Mutating a Minibinder Against RutC, One Question at a Time

The target is aminoacrylate peracid reductase RutC, from Actinomycetes.

Target sequence: MTIQKVNPDTIAPPHGHAQVIVATGSKHVYISGQIAIDVDEKLLGEGDYETQGYHTVKNAYAAIAASGATPKDVVRVMVYVVDPTQEHLEKLYVGLAKATSEAGGSTTAMTLIGVVGLSTPGALVEADMTAIID

Starting binder sequence: SKDKGVSEFALKVLVIALVFFKSEEDREYHRQILAKNASEENLKKLKELFEEFAKKEASRIEDEKEREEYLKNKKEVLEEALKFIKELAQ

Predicted structure:
Amino acid sequence: MTIQKVNPDTIAPPHGHAQVIVATGSKHVYISGQIAIDVDEKLLGEGDYETQGYHTVKNAYAAIAASGATPKDVVRVMVYVVDPTQEHLEKLYVGLAKATSEAGGSTTAMTLIGVVGLSTPGALVEADMTAIID
Amino acid sequence: SKDKGVSEFALKVLVIALVFFKSEEDREYHRQILAKNASEENLKKLKELFEEFAKKEASRIEDEKEREEYLKNKKEVLEEALKFIKELAQ
Repeated sequence: MTIQKVNPDTIAPPHGHAQVIVATGSKHVYISGQIAIDVDEKLLGEGDYETQGYHTVKNAYAAIAASGATPKDVVRVMVYVVDPTQEHLEKLYVGLAKATSEAGGSTTAMTLIGVVGLSTPGALVEADMTAIID
Repeated sequence: SKDKGVSEFALKVLVIALVFFKSEEDREYHRQILAKNASEENLKKLKELFEEFAKKEASRIEDEKEREEYLKNKKEVLEEALKFIKELAQ
């Protein structure tokens, strides 16, 4: 299993992510989107983009761990955010980075998309991940 | 020659990455991106944003010795990044 970060000169440079990840491995791990809820489905950090970003990533890593993958095996993150003003995104990125750093995760390919709403009332952030392992 | 159009928001995201990613591999990755793409004006603004952000994050640390160590560490991260970038710009 290998992971390579590639940023070609033919497109804009990345800012905090990798433009391309090239990975090899025999197993492809896909998780369902996670939001900032605990095991009792209680929302964590109502109205708080940093707290919701943090717990969303922690839940996503917990889901990834069911496959035997670690945070370093994650190659792609998809992030869905309600009302993505620059102020909200700055707080969100802090939460994402804190959880990633604490878990020992690394830079990945990332797509972040603003959405009108998420299926759970009060959820501001949802994320899914893809990991590659042997 | 590199594009001078790195937005303030993109610089803030890069600052967050530099502050939080602790592995030397990740820090080196982000430093090389900056060296290749940032203008002198971008780097001046990045320094300002980094210092402001690190001070804000440090204020959330209640223990004074831990807070001082945090700021020292982040100052070293910033200085290494700026030195590396300056050397590549030559």

Every structure discussed here, and every verdict on binding, is computed from modelled complexes of target and binder; none of it has been measured.

Could A17E boost the avidity of the binder for the target? No, predicted binding stays about level, and the running best is left as it was. Position 17 lies in the binder's helix 1, where the small A17 only just reaches the target's G16. The longer E17 packs against G16 more fully. In the same model, though, the binder's V6 no longer packs on the target's H15, and F9 no longer packs on E90. Perhaps the new contact and the lost ones roughly cancel, since glycine offers a charged side chain little to pair with.

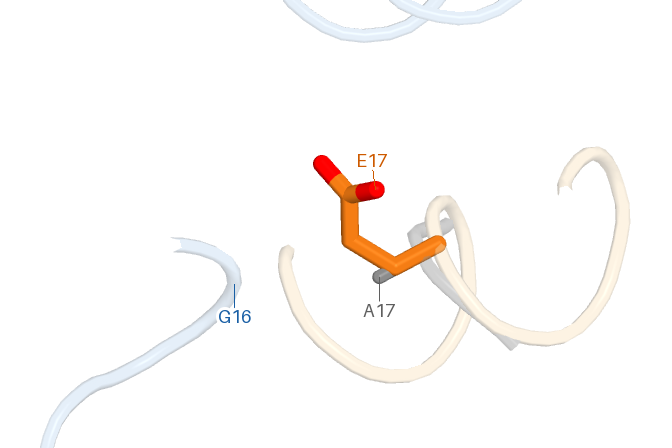
Close-up of A17E beside the target's G16, with the old side chain in gray, the new one in orange and the target's residue in blue. Throughout, dashed lines are the polar contacts of just the one model drawn; the text follows the consensus of the predictions, so the two can differ.

Could you kindly advise me whether Y29Q weakens or strengthens the grip of this binder on the target? It is predicted to weaken it, and by a large margin, so the running best still carries Y29. This residue sits in helix 2 and is busy: it packs on the target's K5, A18 and T107, hydrogen-bonds to N7, and hydrogen-bonds to the backbone of H17. For Q29 the model offers no placement firm enough to read, so its new contacts stay unknown. Glutamine is polar but has no aromatic ring, and a likely reason for the drop is that it cannot replace both the packing and the hydrogen bonds of tyrosine.

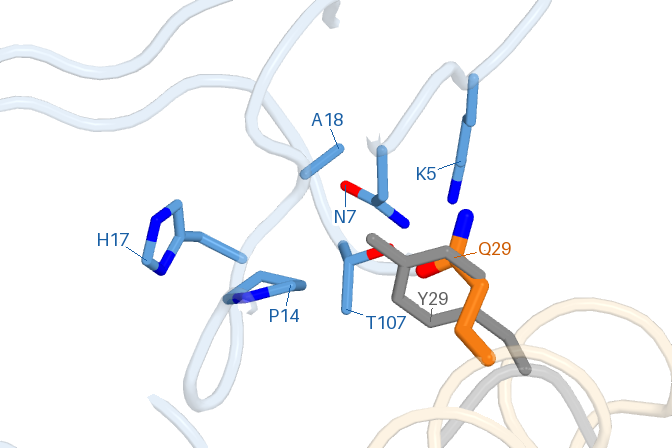
Close-up of Y29Q, with the target's K5, N7, P14, H17, A18 and T107.

Would you expect F21H and Y29D together to destabilise the binder–target complex? Yes, the complex is predicted to be far less stable, and neither mutation is kept. F21, in the loop after helix 1, packs on the target's T100 and S106. Y29, in helix 2, makes the contacts just described. Neither H21 nor D29 settles into a reliable position in the model. Aspartate is short, charged and without a ring, so it is probably a poor stand-in for tyrosine. The two mutations arrive together, however, so this mutant cannot say how much of the loss belongs to F21H.

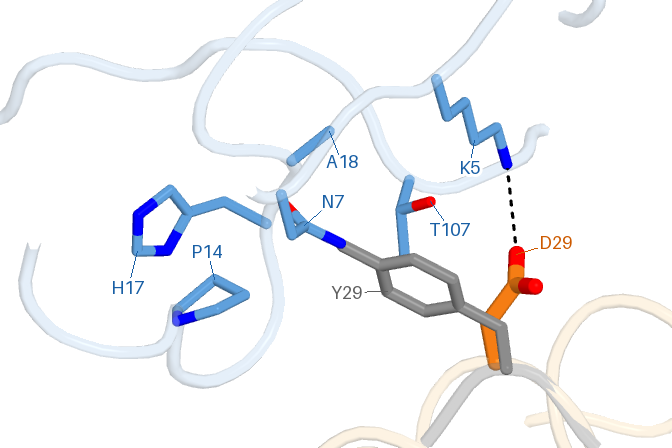
Close-up of Y29D, with the target's K5, N7, P14, H17, A18 and T107.

If we swap in the D26N variant, does the binder hold onto the target any differently? Yes, it is predicted to lose some hold, and the running best keeps D26. This aspartate, near the start of helix 2, hydrogen-bonds to the target's S106 and T107, packs on S106, and also hydrogen-bonds to the backbone of T107. N26 keeps only the hydrogen bond to S106. Elsewhere, the binder's H30 loses its hydrogen bond to T107 and V6 loses its packing on H15. The side chains are almost the same size, so the missing negative charge is the likelier source of the trouble.

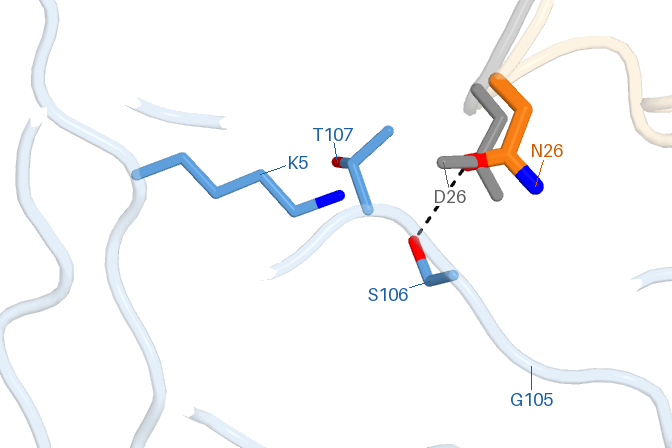
Close-up of D26N, with the target's K5, G105, S106 and T107.

I would appreciate it if you could let me know whether the L14A and Y29L substitutions, made together, tend to improve or spoil binding to the target. They are predicted to spoil it badly, and the running best does not change. L14, in helix 1, packs on the target's H15, while A14 scarcely reaches it. In helix 2, L29 is left with only marginal contact to N7, H17 and T107, and the hydrogen bonds of Y29 are gone. There are gains: the binder's V13 packs on H15, F21 on T107, and D26 forms a salt bridge with K5. There are further losses too, as V6 leaves H15, N37 leaves P13, and H30 drops its hydrogen bond to T107. Leucine is greasy but has no hydroxyl, which may be part of why it falls short at 29. The share due to L14A stays open.

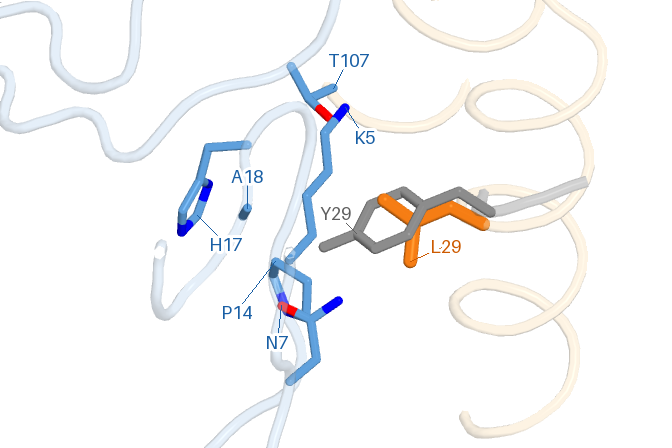
Close-up of Y29L, with the target's K5, N7, P14, H17, A18 and T107.

Is binding lost with I33R? Yes, predicted binding declines steeply, and I33 stays in the running best. This isoleucine, in helix 2, packs on the target's P14. R33 still packs there, so the direct contact does not vanish. Around it, the binder's V6 loses H15 and N37 loses P13, while D26 gains a salt bridge with K5 and F53 gains packing on E90. One plausible reading is that a large, charged side chain suits a nonpolar proline less well than isoleucine does, even when the two still touch.

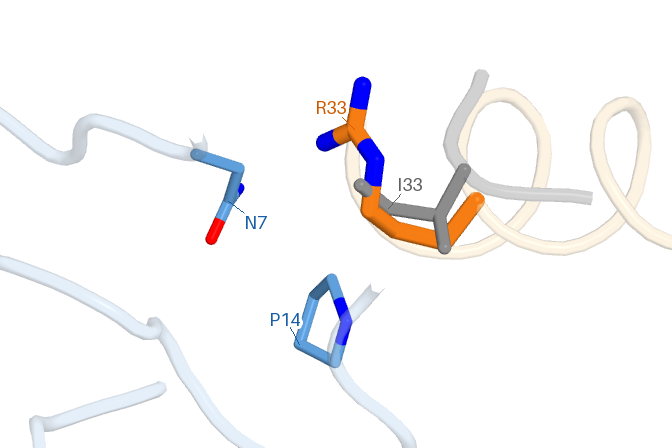
Close-up of I33R, with the target's N7 and P14.

Could K12E combined with F20H boost the avidity of the binder for the target? No, the pair is predicted to reduce binding greatly, and both original residues remain. Each lies in helix 1. K12 packs on the target's E90 and forms a salt bridge with it. F20 packs on V94, A97 and K98, and its backbone hydrogen-bonds to S101. The model places neither E12 nor H20 with any certainty. Still, K12E swaps a positive charge for a negative one in a spot that faced a negative residue, which would be expected to hurt. How the damage divides between the two mutations cannot be told from this mutant.

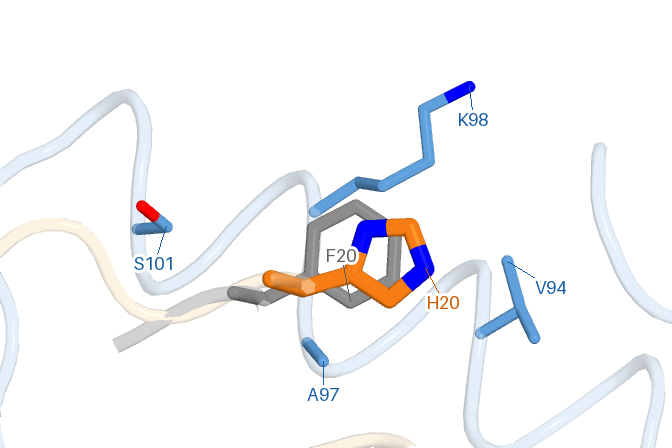
Close-up of F20H, with the target's V94, A97, K98 and S101.

Could you kindly advise me whether I16Y weakens or strengthens the grip of this binder on the target? It is predicted to weaken it, and the running best keeps I16. This is another helix 1 residue, packing on the target's Y93 and V94. Y16 packs on the same two residues, and no other contact is seen to change. The contacts therefore do not explain the result. Tyrosine is bulkier and more polar than isoleucine, and either trait might count against it here, but that is only a guess.

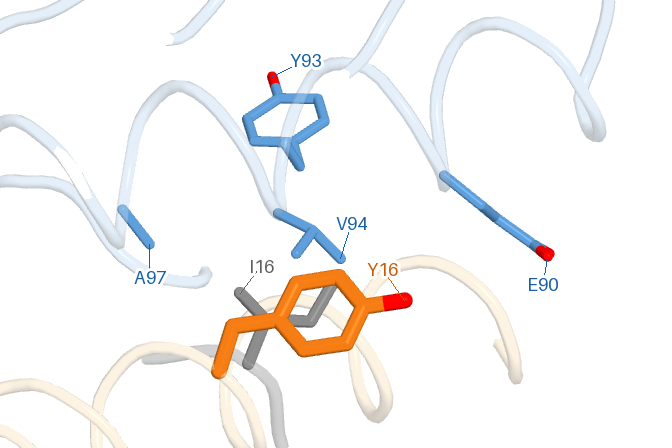
Close-up of I16Y, with the target's E90, Y93, V94 and A97.

Would you expect K22Y and D26G together to destabilise the binder–target complex? Yes, the complex is predicted to be much less stable, and the running best is untouched. K22 sits in the loop between helices 1 and 2 and has only slight contact with the target's S101. D26 has far more to lose: its hydrogen bonds to S106 and T107, its packing on S106, and its hydrogen bond to the backbone of T107. Neither new residue has a dependable position in the model. Glycine has no side chain to make such contacts, so D26G probably contributes to the loss, though K22Y may do so as well.

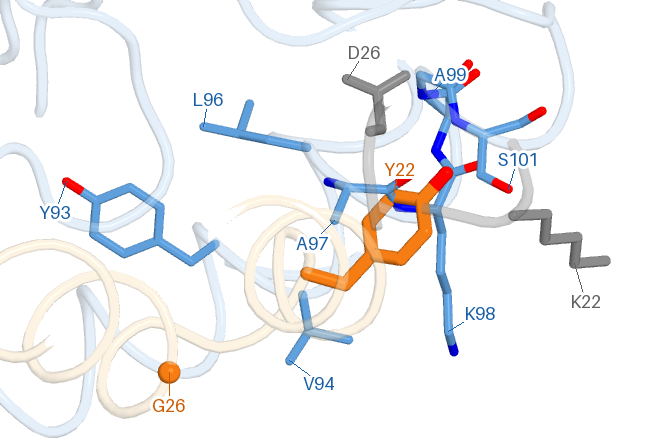
Close-up of D26G and K22Y, the variant laid onto the earlier design's pose, with the target's Y93, V94, L96, A97, K98, A99, T100 and S101.

If we swap in the V13A variant, does the binder hold onto the target any differently? Yes, it is predicted to lose hold, and V13 stays. In helix 1, V13 packs on the target's Y93, and A13 still does. The list of contacts is unchanged, so it does not account for the drop by itself. Alanine is smaller than valine, however, and a likely explanation is that it covers less of the tyrosine while still touching it.

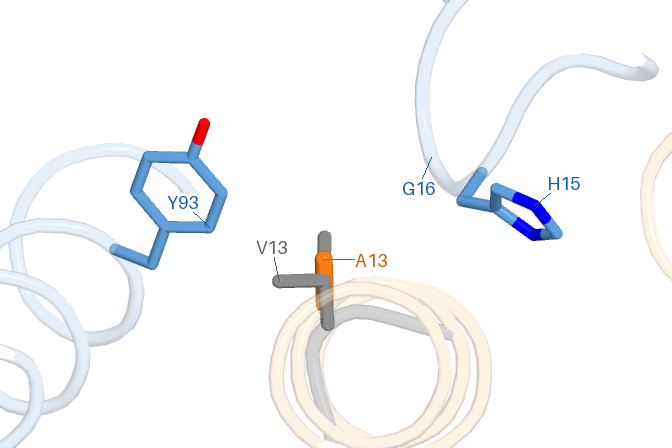
Close-up of V13A, with the target's H15, G16 and Y93.

I would appreciate it if you could let me know whether the N37Y and E52K substitutions, made together, tend to improve or spoil binding to the target. They are predicted to improve it, and both mutations now enter the running best. N37, in helix 2, packs on the target's P13; Y37 keeps that packing and adds a hydrogen bond to the backbone of P13. Position 52, in helix 3, has no steady contact with the target before or after. The binder's K36 gains packing on P13, while V6 loses H15 and D26 loses both its packing on S106 and its hydrogen bond to the backbone of T107. Tyrosine's ring and hydroxyl make a reasonable match for this spot, but the gain belongs to the pair, since neither mutation is seen alone.

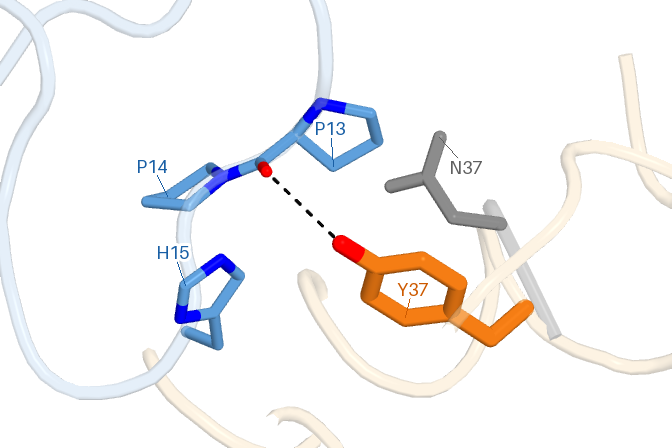
Close-up of N37Y, with the target's P13, P14 and H15.

Is binding lost with F53Y? No, predicted binding is gained, and Y53 joins Y37 and K52 in the running best. F53, in helix 3, packs on the target's V94. Y53 instead packs on E90 and hydrogen-bonds to it. The change comes with shifts in helix 2: D26 packs on S106 again, and Y37 trades its hydrogen bond to the backbone of P13 for packing and a hydrogen bond with H15. Adding a hydroxyl to the ring gives it a way to meet the polar, charged E90, which probably helps.

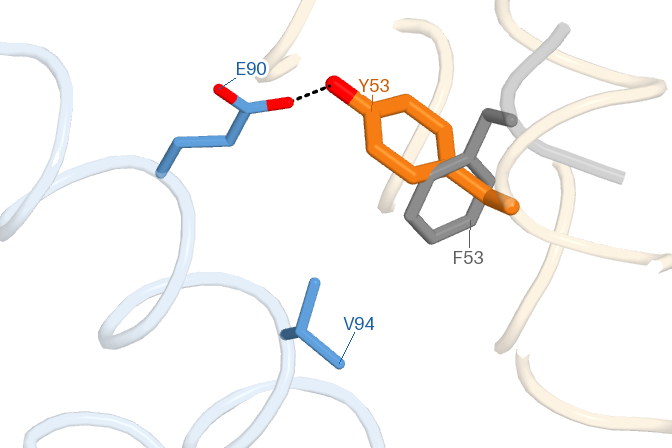
Close-up of F53Y, with the target's E90 and V94.

Could I33K boost the avidity of the binder for the target? No, it is predicted to reduce binding, so I33 stays in the running best. As with arginine here, K33 goes on packing against the target's P14. Nearby, the binder's Y29 loses its packing on A18, K36 loses its salt bridge with D9, and Y37 loses its packing on H15. A positive charge again seems a poor exchange for a nonpolar side chain next to proline, although this mutant's predicted loss is milder than the arginine mutant's was against the running best of its time.

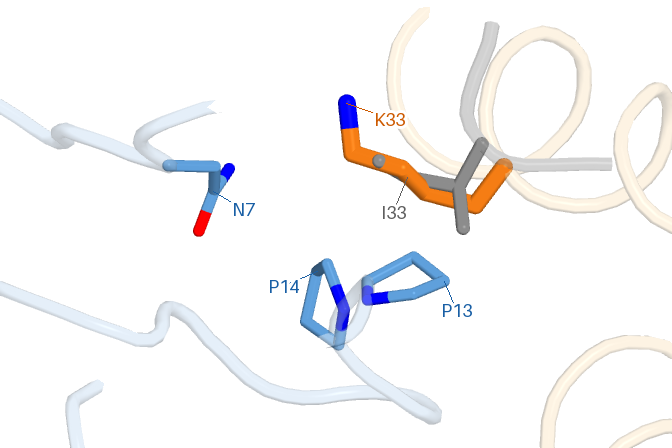
Close-up of I33K, with the target's N7, P13 and P14.

Could you kindly advise me whether Y29T with Y53W weakens or strengthens the grip of this binder on the target? The pair is predicted to weaken it severely, and both tyrosines stay. Y29 still holds the target's K5, N7, H17, A18 and T107 from helix 2, and Y53 packs on and hydrogen-bonds to E90 from helix 3. T29 and W53 both lack a trustworthy position in the model. Threonine keeps a hydroxyl but loses the ring, so it probably cannot cover the same ground as Y29. Whether tryptophan at 53 does harm of its own is not settled by this mutant.

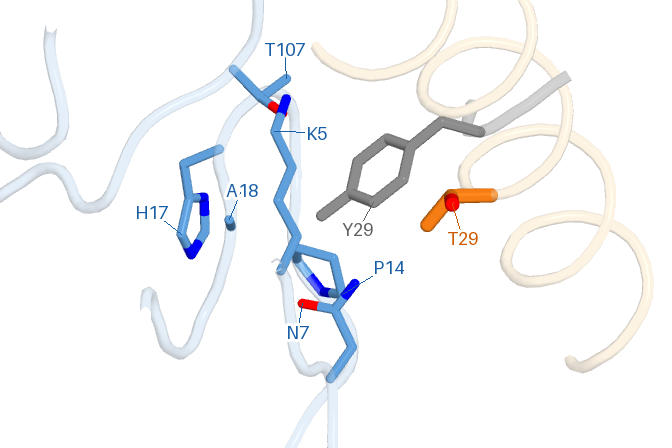
Close-up of Y29T, with the target's K5, N7, P14, H17, A18 and T107.

Would you expect D26E to destabilise the binder–target complex? No, predicted stability stays about the same, and the running best keeps D26. In this running best, D26 forms a salt bridge with the target's K5, hydrogen-bonds to S106 and packs on it. E26 keeps the salt bridge and the packing, and trades the hydrogen bond to S106 for hydrogen bonds to T107 and to its backbone. The binder's H30 also gains a hydrogen bond to T107, while F21 loses its packing on S106. Glutamate carries the same negative charge on a slightly longer side chain, which may be why it is tolerated.

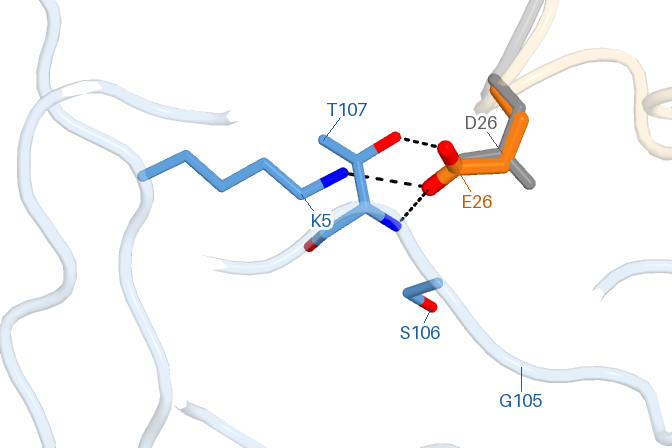
Close-up of D26E, with the target's K5, G105, S106 and T107.

If we swap in the variant with V13A and A17I, does the binder hold onto the target any differently? Yes, it is predicted to lose much of its hold, and neither mutation is kept. In helix 1, A13 packs on the target's H15 as well as Y93, and I17 makes only faint contact with G16 and A97. The binder's D26 and H30 gain hydrogen bonds to T107, and Y37 gains one to the backbone of P13. Against that, F9 loses E90, F21 loses S106, and Y37 loses its hydrogen bond to H15. The smaller side chain at 13 is likely part of the problem, as it was alone, but what A17I adds is not isolated.

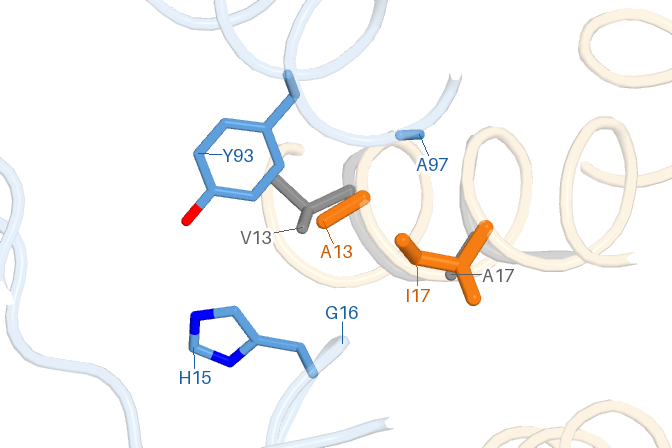
Close-up of V13A and A17I, with the target's H15, G16, Y93 and A97.

I would appreciate it if you could let me know whether the V6I substitution tends to improve or spoil binding to the target. It is predicted to do neither, and the running best keeps V6. This residue lies in the loop ahead of helix 1, at the edge of the target's H15. V6 has only light contact there, and I6 has the same. The two side chains are both nonpolar and close in size, so a level result is unsurprising.

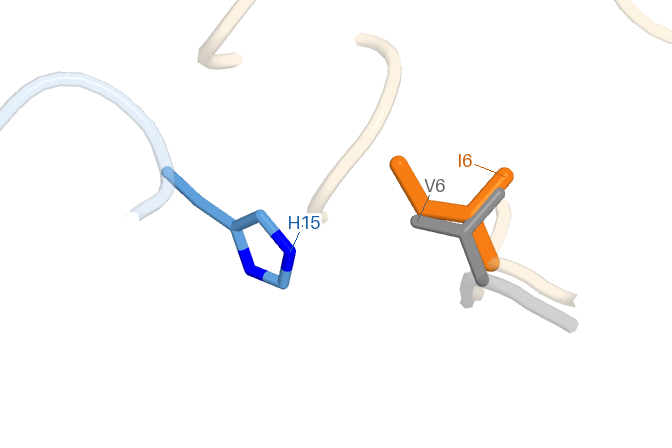
Close-up of V6I, with the target's H15.

Is binding lost with Y53N? Yes, predicted binding declines sharply, and Y53 remains in the running best. In helix 3, Y53 packs on the target's E90 and hydrogen-bonds to it, whereas N53 has little more than a passing contact. Other ties go too: the binder's K52 loses its salt bridge with E90, E57 its packing on K98, and H30 its packing on T107. Asparagine is polar but small and without a ring, so polarity alone does not seem to be enough at this position.

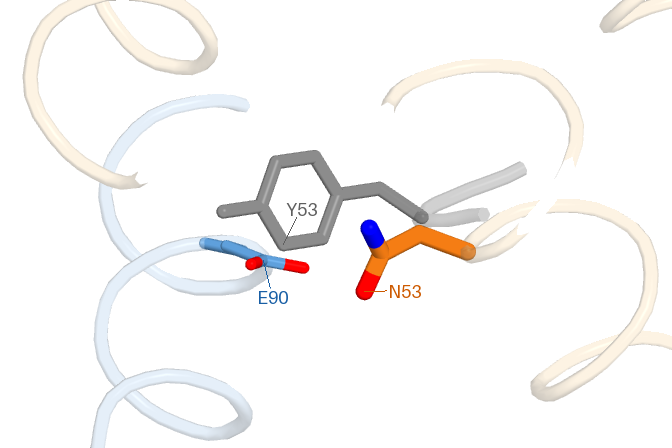
Close-up of Y53N, the old binder laid onto the new pose, with the target's E90.

Could F9Q combined with Y29Q boost the avidity of the binder for the target? No, the pair is predicted to reduce binding greatly, and the running best does not change. F9, in helix 1, packs on the target's Q86, L89, E90 and Y93, a broad patch for one side chain. Y29 makes its usual contacts from helix 2. The model gives no firm position to either glutamine. Y29Q alone is already predicted to be very damaging, so this mutant cannot show how much F9Q adds. Losing a large aromatic side chain from such a patch would, all the same, be expected to cost something.

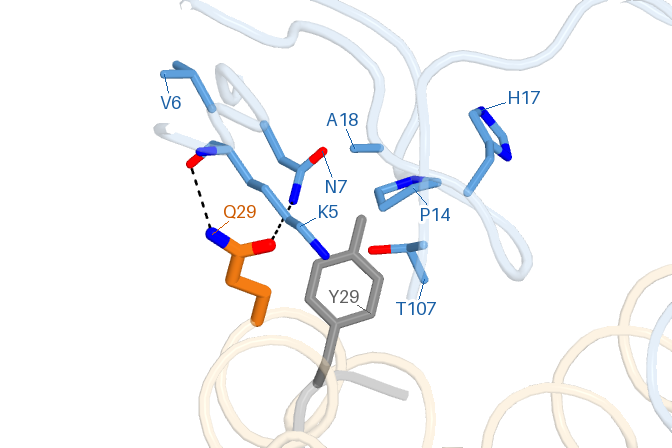
Close-up of Y29Q, with the target's K5, V6, N7, P14, H17, A18 and T107.

The overall best is therefore the starting design with N37Y, E52K and F53Y, and it is predicted to bind far better than the start.

Final binder sequence: SKDKGVSEFALKVLVIALVFFKSEEDREYHRQILAKYASEENLKKLKELFEKYAKKEASRIEDEKEREEYLKNKKEVLEEALKFIKELAQ

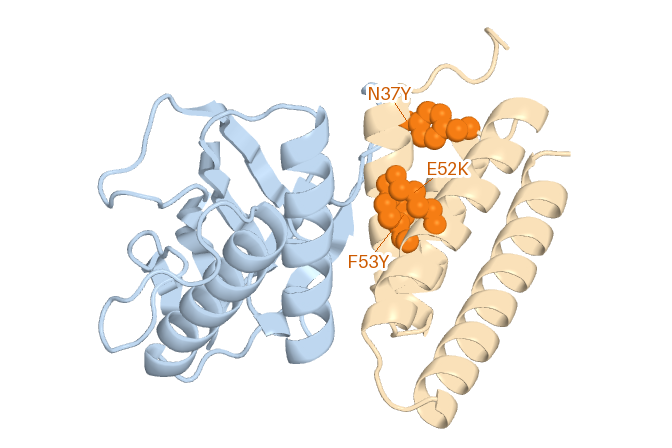
The whole final complex, with the target in pale blue, the binder in pale orange, and the side chains that differ from the start as orange spheres.

So what does this target want from a binder? The predictions favor, above all, a tyrosine at 29, where the target's K5, N7, H17, A18 and T107 meet a side chain that both packs and hydrogen-bonds. Glutamine alone is predicted to do great harm there, and aspartate, leucine and threonine appear only in pairs that fare just as badly. At 26, facing K5, S106 and T107, they favor a negative charge: glutamate does as well as aspartate, while asparagine does worse. At 33, against P14, they favor a nonpolar side chain and count against lysine and, more heavily, arginine.

Helix 1 supplies a mostly nonpolar face. V13 and I16 meet Y93, and the predictions favor keeping both, since trimming the first to alanine or changing the second to tyrosine costs binding. F9 and F20 pack broadly and K12 pairs with E90, so they look worth keeping, but their mutations were only tried in pairs. The same caution applies to L14 and F21.

At 53, next to E90, the predictions favor tyrosine over phenylalanine and strongly over asparagine, which suggests a ring and a polar group together. Tyrosine at 37, near P13 and H15, and lysine at 52, which pairs with E90 in the final model, are favored as a pair, with the credit between them unsettled. Position 6 tolerates valine or isoleucine, and position 17 accepts glutamate without evident gain.

What to avoid, then, is a small or ringless side chain in place of a tyrosine that also hydrogen-bonds, a positive charge against P14, and the loss of negative charge near K5 and T107. It is also worth remembering that a contact can survive a mutation while predicted binding still falls, as it does at 13, 16 and 33, so touching the right residue is not enough by itself.